Designing a minibinder against a GyrI-like domain-containing protein from Marinilabiliales

Target sequence: METKKIEKTLVASHSLKTTLSKIYEAVGVIPNKVKEGIEKQNISPVAPQIWNYIDCNGSMDAEFTLEVCIPVDKKGTDTEFISYKELQDFSCEAHTHNGPWSDFVEVYPKLFGELEKQGKAYTGNVREVYHNCDFEDQNKCVTEIQIEVK

Starting binder sequence: GLSLIEYLKRLFQRVFILMSKPKGVSEEEYEKAVKGEKAEKIYEALIKRYGLEDKSPKEIEKIANKGPKEFIDALIEIAREQ

The predicted pose of the binder on its target:
């Protein structure tokens, strides 16, 4: 993993409470709705989509906050569905994963095991940055996993 | 553990969420294909179309990862036939 400090990032976001066991049912078409919402305000994405996991302890049934975030270069007008906000500075250990998203079930335990060996304390906050989403060959996906540490 | 249909749902859920819905497909139609109340019948038809009944989870994962958009498009096509 690589030590990184991520600077503040302006995003259009939708926030929801969910569990890991229900996450995909809960998220559904939310990313499409955020993209459509900013498009209606003549705002375009400027960087990869971010899933921001807040107070997520890794338990399948423990509730946490998920923010689906699209980086933008200007702040639009908040709606009932979209909040424009700055994601704050983020001190993390980062892993760039090359391969299918189905690998994550095996990747995350290895990353947390590595943090434990290094004596680094997880804060409960993780970001997944979708640098490349390949819908014709998942082996070409590039996703950066950013685990916040104290 | 998981039934074959539940296994396939888990494989395609993140693809479905992150993929832009195809041109000419409504949000409602797109959601119905993957997670609607008739999804079981749609996934059963997918399993039959691609001969997945006797494949191991690892074989299915390799197949799905080589063509996830193809499978989403097939789910939409099957849903429209229902």

All structures and outcomes here are computed predictions, untested by experiment.

1. In binder helix 1, Arg14 hydrogen-bonds to target Tyr24 and Tyr130, forms a salt bridge with Glu128 and lies against Trp101 and Phe104; binder Val15 touches target Trp101 and Phe135. How does Arg14Tyr with Val15Ile compare with the starting design, the first incumbent? Result: The variant underperforms in silico, with no reliable placement on the target. Tyrosine cannot supply the salt bridge, a possible cause.

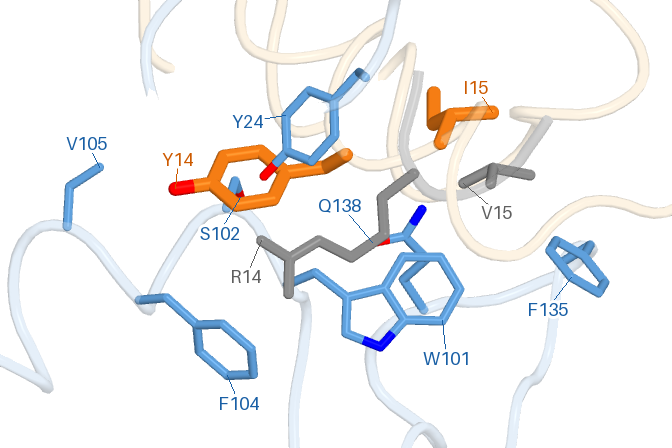
Arg14Tyr and Val15Ile near target Tyr24, Trp101 and Phe135, with old side chains gray, new ones orange and target residues blue. Each close-up shows one of several predicted models, with close polar atoms joined by dashes; the description keeps to bonds found in a majority of the models.

2. Binder Leu18 sits among target Trp51, Trp101, Tyr130 and Phe135. What happens when Leu18Phe accompanies Arg14Phe? Result: Binding is predicted to weaken, and the pose is uncertain. Aromatic surroundings may invite rings, but Phe14 lacks arginine's polar interactions and Phe18 may be too bulky.

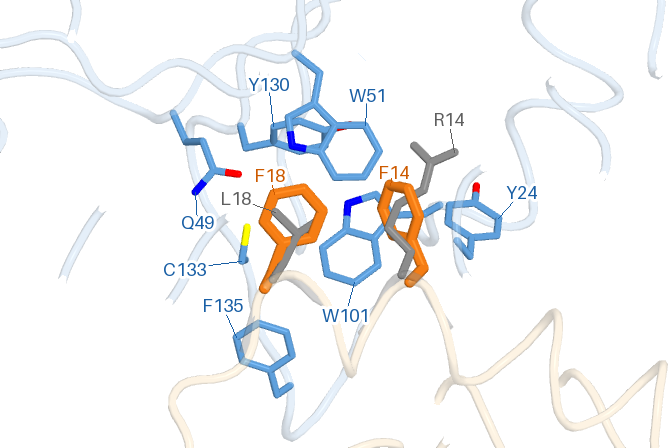
Leu18Phe and Arg14Phe near target Trp51, Trp101 and Tyr130.

3. What about Arg14Glu with Val15Leu, reversing the binder's charge beside target Glu128 and enlarging its contact with Trp101 and Phe135? Result: This variant ranks worse and has no dependable pose. Glutamate probably repels the acid that arginine attracts.

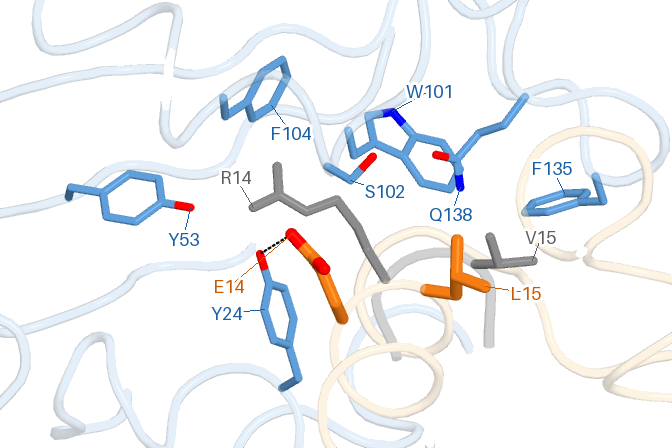
Arg14Glu and Val15Leu near target Tyr24, Trp101 and Phe135.

4. Arg14Leu with Leu18Lys moves the binder's positive charge from beside target Glu128 to the aromatic cluster around Trp51. How does it fare? Result: It is predicted to bind worse, without a trustworthy pose. Glu128 would lose its partner, and burying lysine is likely costly.

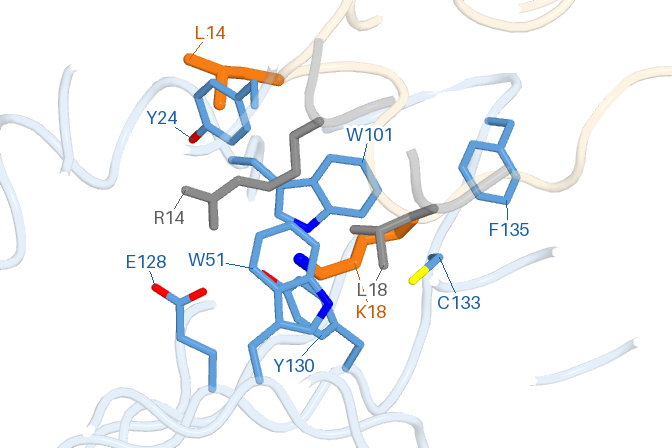
Leu18Lys and Arg14Leu, overlaid on the earlier design's pose, near target Trp51, Glu128 and Tyr130.

5. In binder helix 4, Pro68 rests against target Phe135, Glu136 and Gln138, while Phe71 makes no lasting contact. What do Pro68Ser and Phe71Tyr do? Result: The variant outperforms in silico and becomes the incumbent. Ser68 touches target Phe135, bonds to it backbone to backbone and hydrogen-bonds to Gln138; Tyr71 stays off the target. Serine offers hydrogen-bond donors that proline lacks, which may explain the gain.

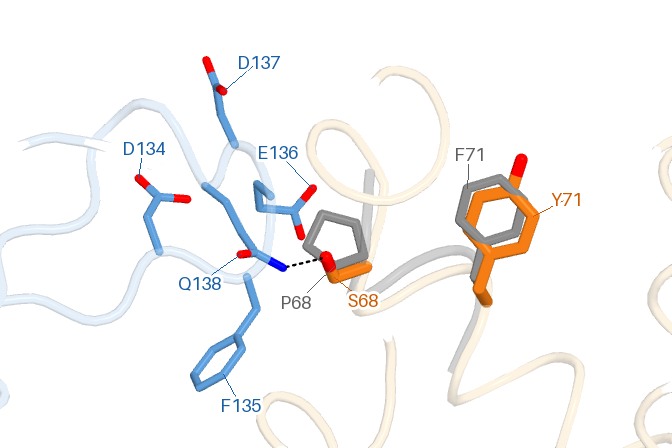
Pro68Ser and Phe71Tyr near target Phe135, Glu136 and Gln138.

6. Binder loop residue Ser20 grazes target Asn32 and Lys35, and binder Gly67 grazes target Phe135 and Glu136; binder Tyr7 and Lys41 make no lasting contact. How do Tyr7Arg, Ser20Gly, Lys41Arg and Gly67Ala fare together? Result: They are predicted to strengthen binding greatly, and all enter the incumbent. The new residues hardly meet the target, but binder Arg10 now reaches target Tyr24 and the Ser21 backbone, and binder Tyr30 reaches target Asn32. The effect may be indirect, with glycine easing the loop and alanine steadying helix 4.

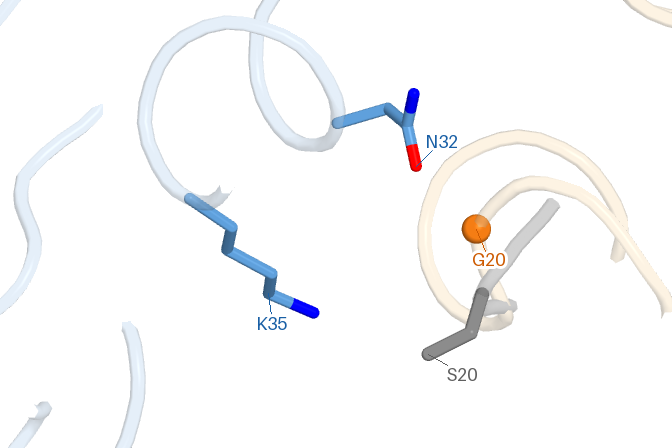
Ser20Gly near target Asn32 and Lys35.

7. In binder helix 2, Val34 lies against target Gly28, and Lys35 brushes target Glu25. What follows from Val34Phe with Lys35His? Result: The variant ranks far worse. His35 packs against Glu25, but Phe34 has no stable contact, and binder Tyr30 leaves target Asn32. The ring may not fit where valine does.

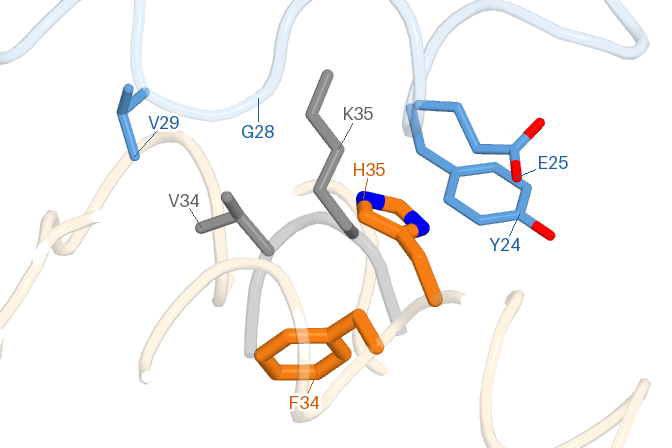
Lys35His and Val34Phe near target Glu25, Gly28 and Val29.

8. Binder Met19 touches target Phe135, and binder Tyr30 covers target Val29 and Asn32. How does Met19Gln with Tyr30Leu compare? Result: It underperforms badly in silico, with no settled pose. Glutamine may be too polar for Phe135, or leucine too short to span tyrosine's partners.

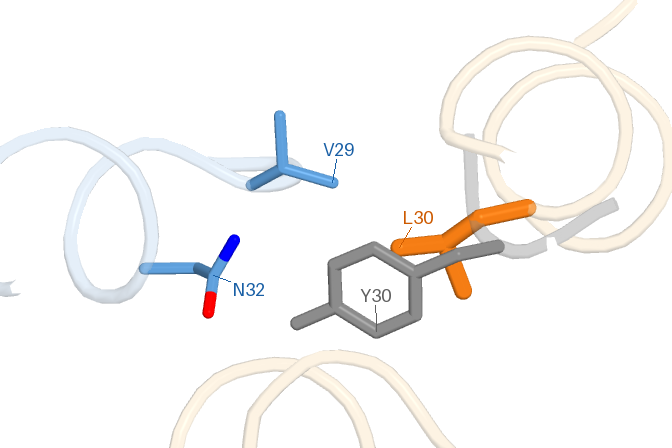
Tyr30Leu near target Val29 and Asn32.

9. Binder Arg10 hydrogen-bonds to the backbone of target Leu20 and Ser21 and, like binder Gln13, touches target Tyr24. Binder Lys66 skims the target loop around Asp137. What do Arg10Lys, Gln13Asp, Lys66Leu and Tyr30Phe, beside target Val29 and Asn32, do together? Result: Predicted binding is much worse, and the placement is unreliable. Lysine may not reproduce arginine's backbone bonds, though any of the edits could be responsible.

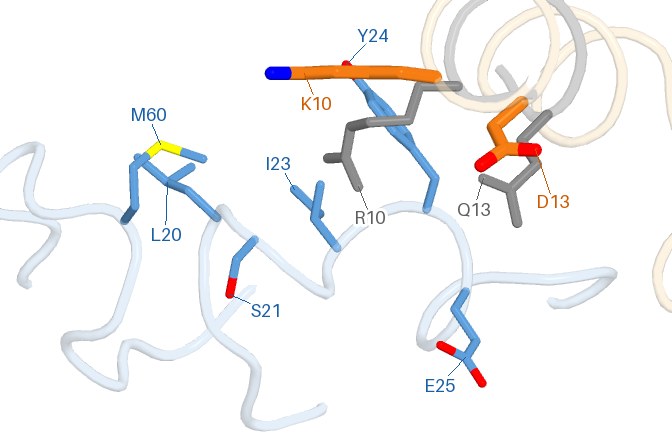
Arg10Lys and Gln13Asp near target Leu20, Ser21 and Tyr24.

10. Binder Asn65 hydrogen-bonds to target Ser102 and the Gln138 backbone, and binder Ala67 grazes target Glu136. What if Asn65Asp and Ala67Asn join Arg14Leu and Leu18Tyr, which face the target's aromatic cluster? Result: The variant ranks far worse, and no credible pose emerges. Leucine cannot make Arg14's polar bonds, and Asp65 adds negative charge near an acidic loop; either might contribute.

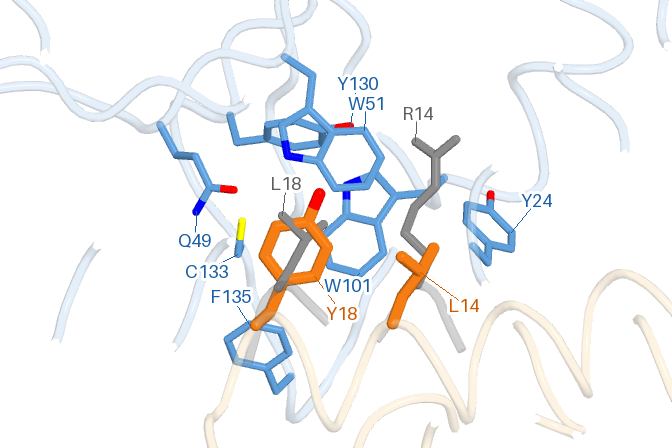
Arg14Leu and Leu18Tyr, overlaid on the earlier design's pose, near target Trp51, Trp101 and Tyr130.

11. In binder helix 4, Lys58 forms a salt bridge with target Glu106, while Glu70 has no lasting contact. How does Lys58Asn with Glu70Lys fare? Result: It is predicted to bind better and becomes the incumbent. Neither new residue holds the target, although binder Lys35 now packs against target Glu25. The salt bridge appears dispensable, and the contacts do not clearly explain the gain.

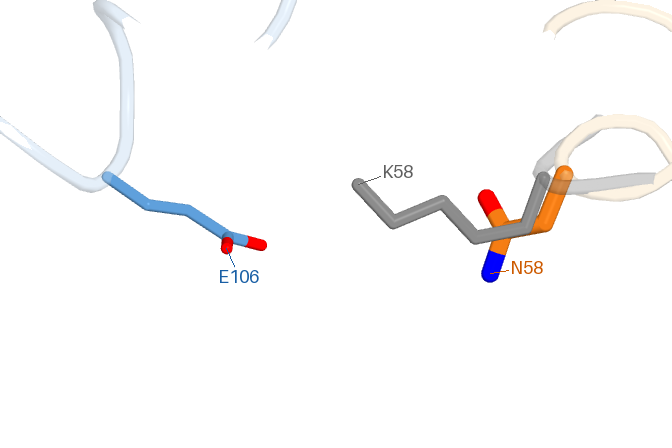
Lys58Asn near target Glu106.

12. Binder Arg14 still bonds to target Tyr24, Tyr130 and Glu128, and binder Val15 touches target Trp101 and Phe135. What do Arg14Trp and Val15Ile do? Result: They are predicted to weaken binding sharply. Trp14 nestles among target Tyr24, Trp51, Trp101, Phe104 and Tyr130 but makes none of arginine's polar bonds, and Ile15 trades Trp101 for Gln138. Packing apparently cannot replace those bonds, consistent with the other edits at position 14.

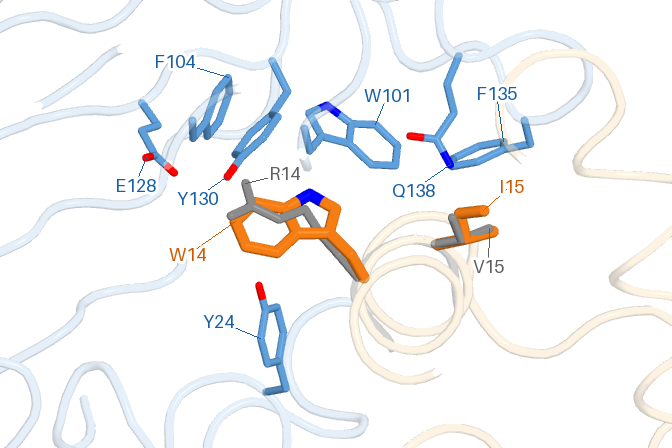
Arg14Trp and Val15Ile near target Trp101, Glu128 and Tyr130.

13. Binder Gln13 leans on target Tyr24, while Tyr43 in binder helix 3 has no lasting contact. How does Gln13Arg with Tyr43Phe compare? Result: The variant ranks much worse. Arg13 still touches Tyr24, but binder Lys9 loses its salt bridge with target Glu25, and binder Arg10 loses its backbone bonds. Another positive charge may unsettle these neighbors, or Phe43 may alter the fold.

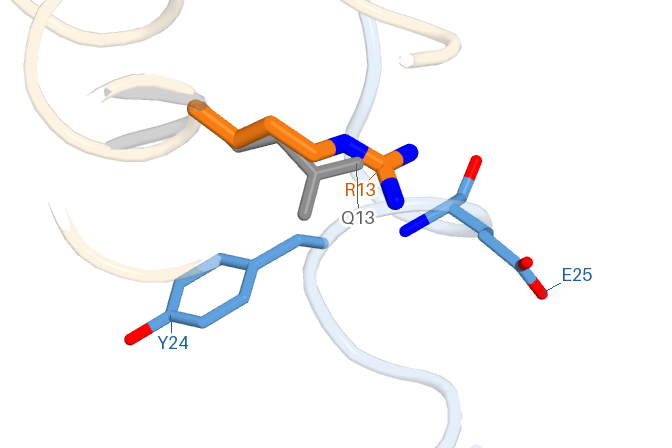
Gln13Arg near target Tyr24 and Glu25.

14. Binder Glu27 sits near the like charge of target Glu36, and binder Tyr30 touches target Val29 and Asn32. What comes of Glu27Asp with Tyr30Leu? Result: It underperforms by a wide margin in silico, with an uncertain pose. Aspartate keeps the negative charge, and the recurrence of Leu30 suggests that tyrosine matters here.

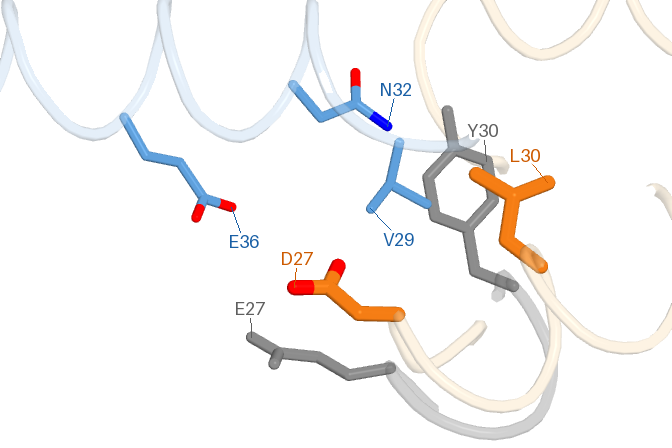
Tyr30Leu and Glu27Asp near target Val29, Asn32 and Glu36.

15. Binder Val15 meets target Trp101 and Phe135, while binder Glu61 only brushes target Ser102. What do Val15Thr and Glu61Lys do? Result: The variant is predicted to bind far worse. Thr15 keeps valine's partners and hydrogen-bonds to target Gln138, and Lys61 pairs with target Asp103. However, binder Lys9 and Arg10 lose their polar bonds, so the new interactions may come at the cost of helix 1's seating.

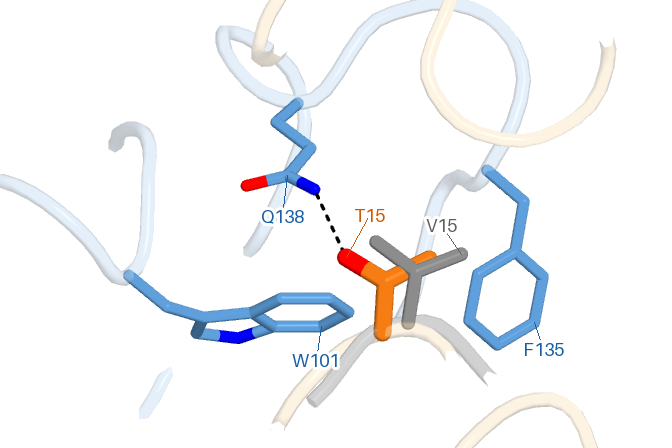
Val15Thr near target Trp101, Phe135 and Gln138.

16. Binder loop residue Lys21 makes a backbone hydrogen bond to target Asn32, which binder Tyr30 also touches. How does Lys21Arg with Tyr30Phe fare? Result: Predicted binding weakens greatly. Arg21 merely grazes Asn32, Phe30 keeps only target Val29, and binder Lys35 releases target Glu25. Tyrosine's hydroxyl may help hold this region, since both leucine and phenylalanine lack it.

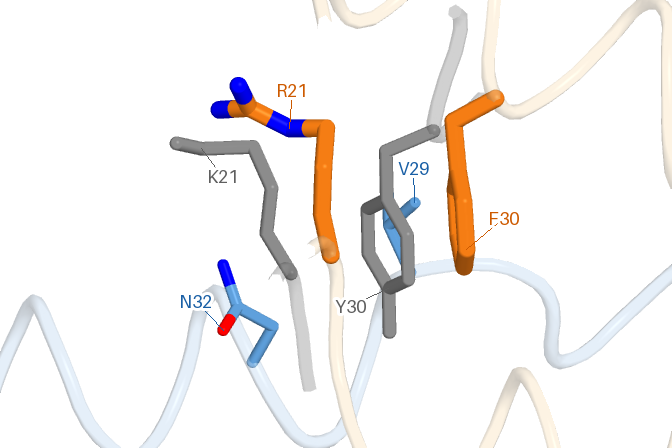
Tyr30Phe and Lys21Arg near target Val29 and Asn32.

17. Binder Met19 lies against target Phe135, and binder Glu27 remains near target Glu36. What happens with Met19Phe and Glu27His? Result: The variant ranks far worse. His27 removes the like-charge pairing and Phe19 touches Phe135, but binder Leu18 loses that contact. The rigid ring may displace its neighbor.

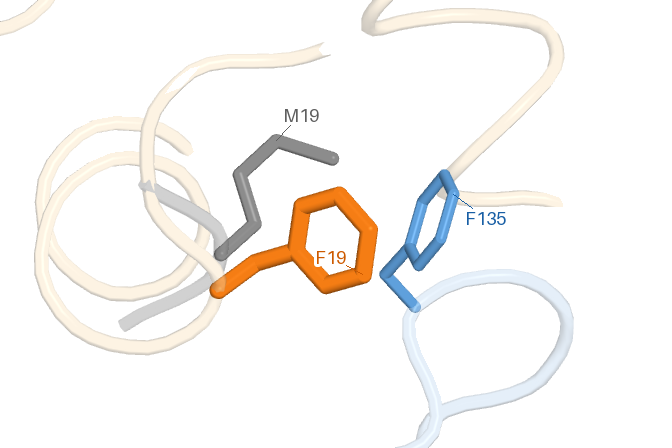
Met19Phe near target Phe135.

The best design is variant 11, which ranks far better than the start and has a confidently predicted interface. It carries Tyr7Arg, Ser20Gly, Lys41Arg, Lys58Asn, Gly67Ala, Pro68Ser, Glu70Lys and Phe71Tyr.

Final binder sequence: GLSLIERLKRLFQRVFILMGKPKGVSEEEYEKAVKGEKAERIYEALIKRYGLEDKSPNEIEKIANKASKKYIDALIEIAREQ

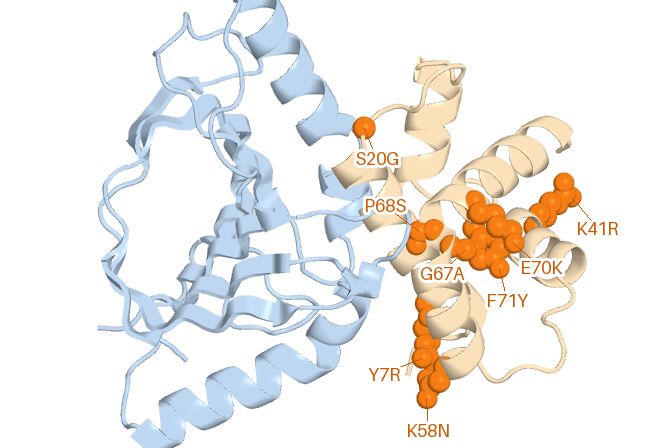
The whole final complex, with the target pale blue, the binder pale orange and side chains that differ from the start as orange spheres.

Because edits always come in groups, preferences at single positions are inferences. The predictions favor a binder helix 1 with arginine at 14, bonding to target Tyr24, Tyr130 and Glu128, and moderately sized nonpolar residues Val15, Ile17, Leu18 and Met19 against the target's aromatic cluster. Binder Lys9 and Arg10 secure target Glu25 and the Leu20–Ser21 backbone. In binder helix 2, the predictions favor Tyr30 over target Val29 and Asn32, and compact Val34 against target Gly28. In helix 4, they favor small polar residues, Asn65 and Ser68, hydrogen-bonding to target Ser102 and Gln138. They disfavor replacing binder Arg14 or Tyr30, putting rings or charge at 18, adding rings at 19 or 34, and gaining peripheral salt bridges at the expense of helix 1's contacts.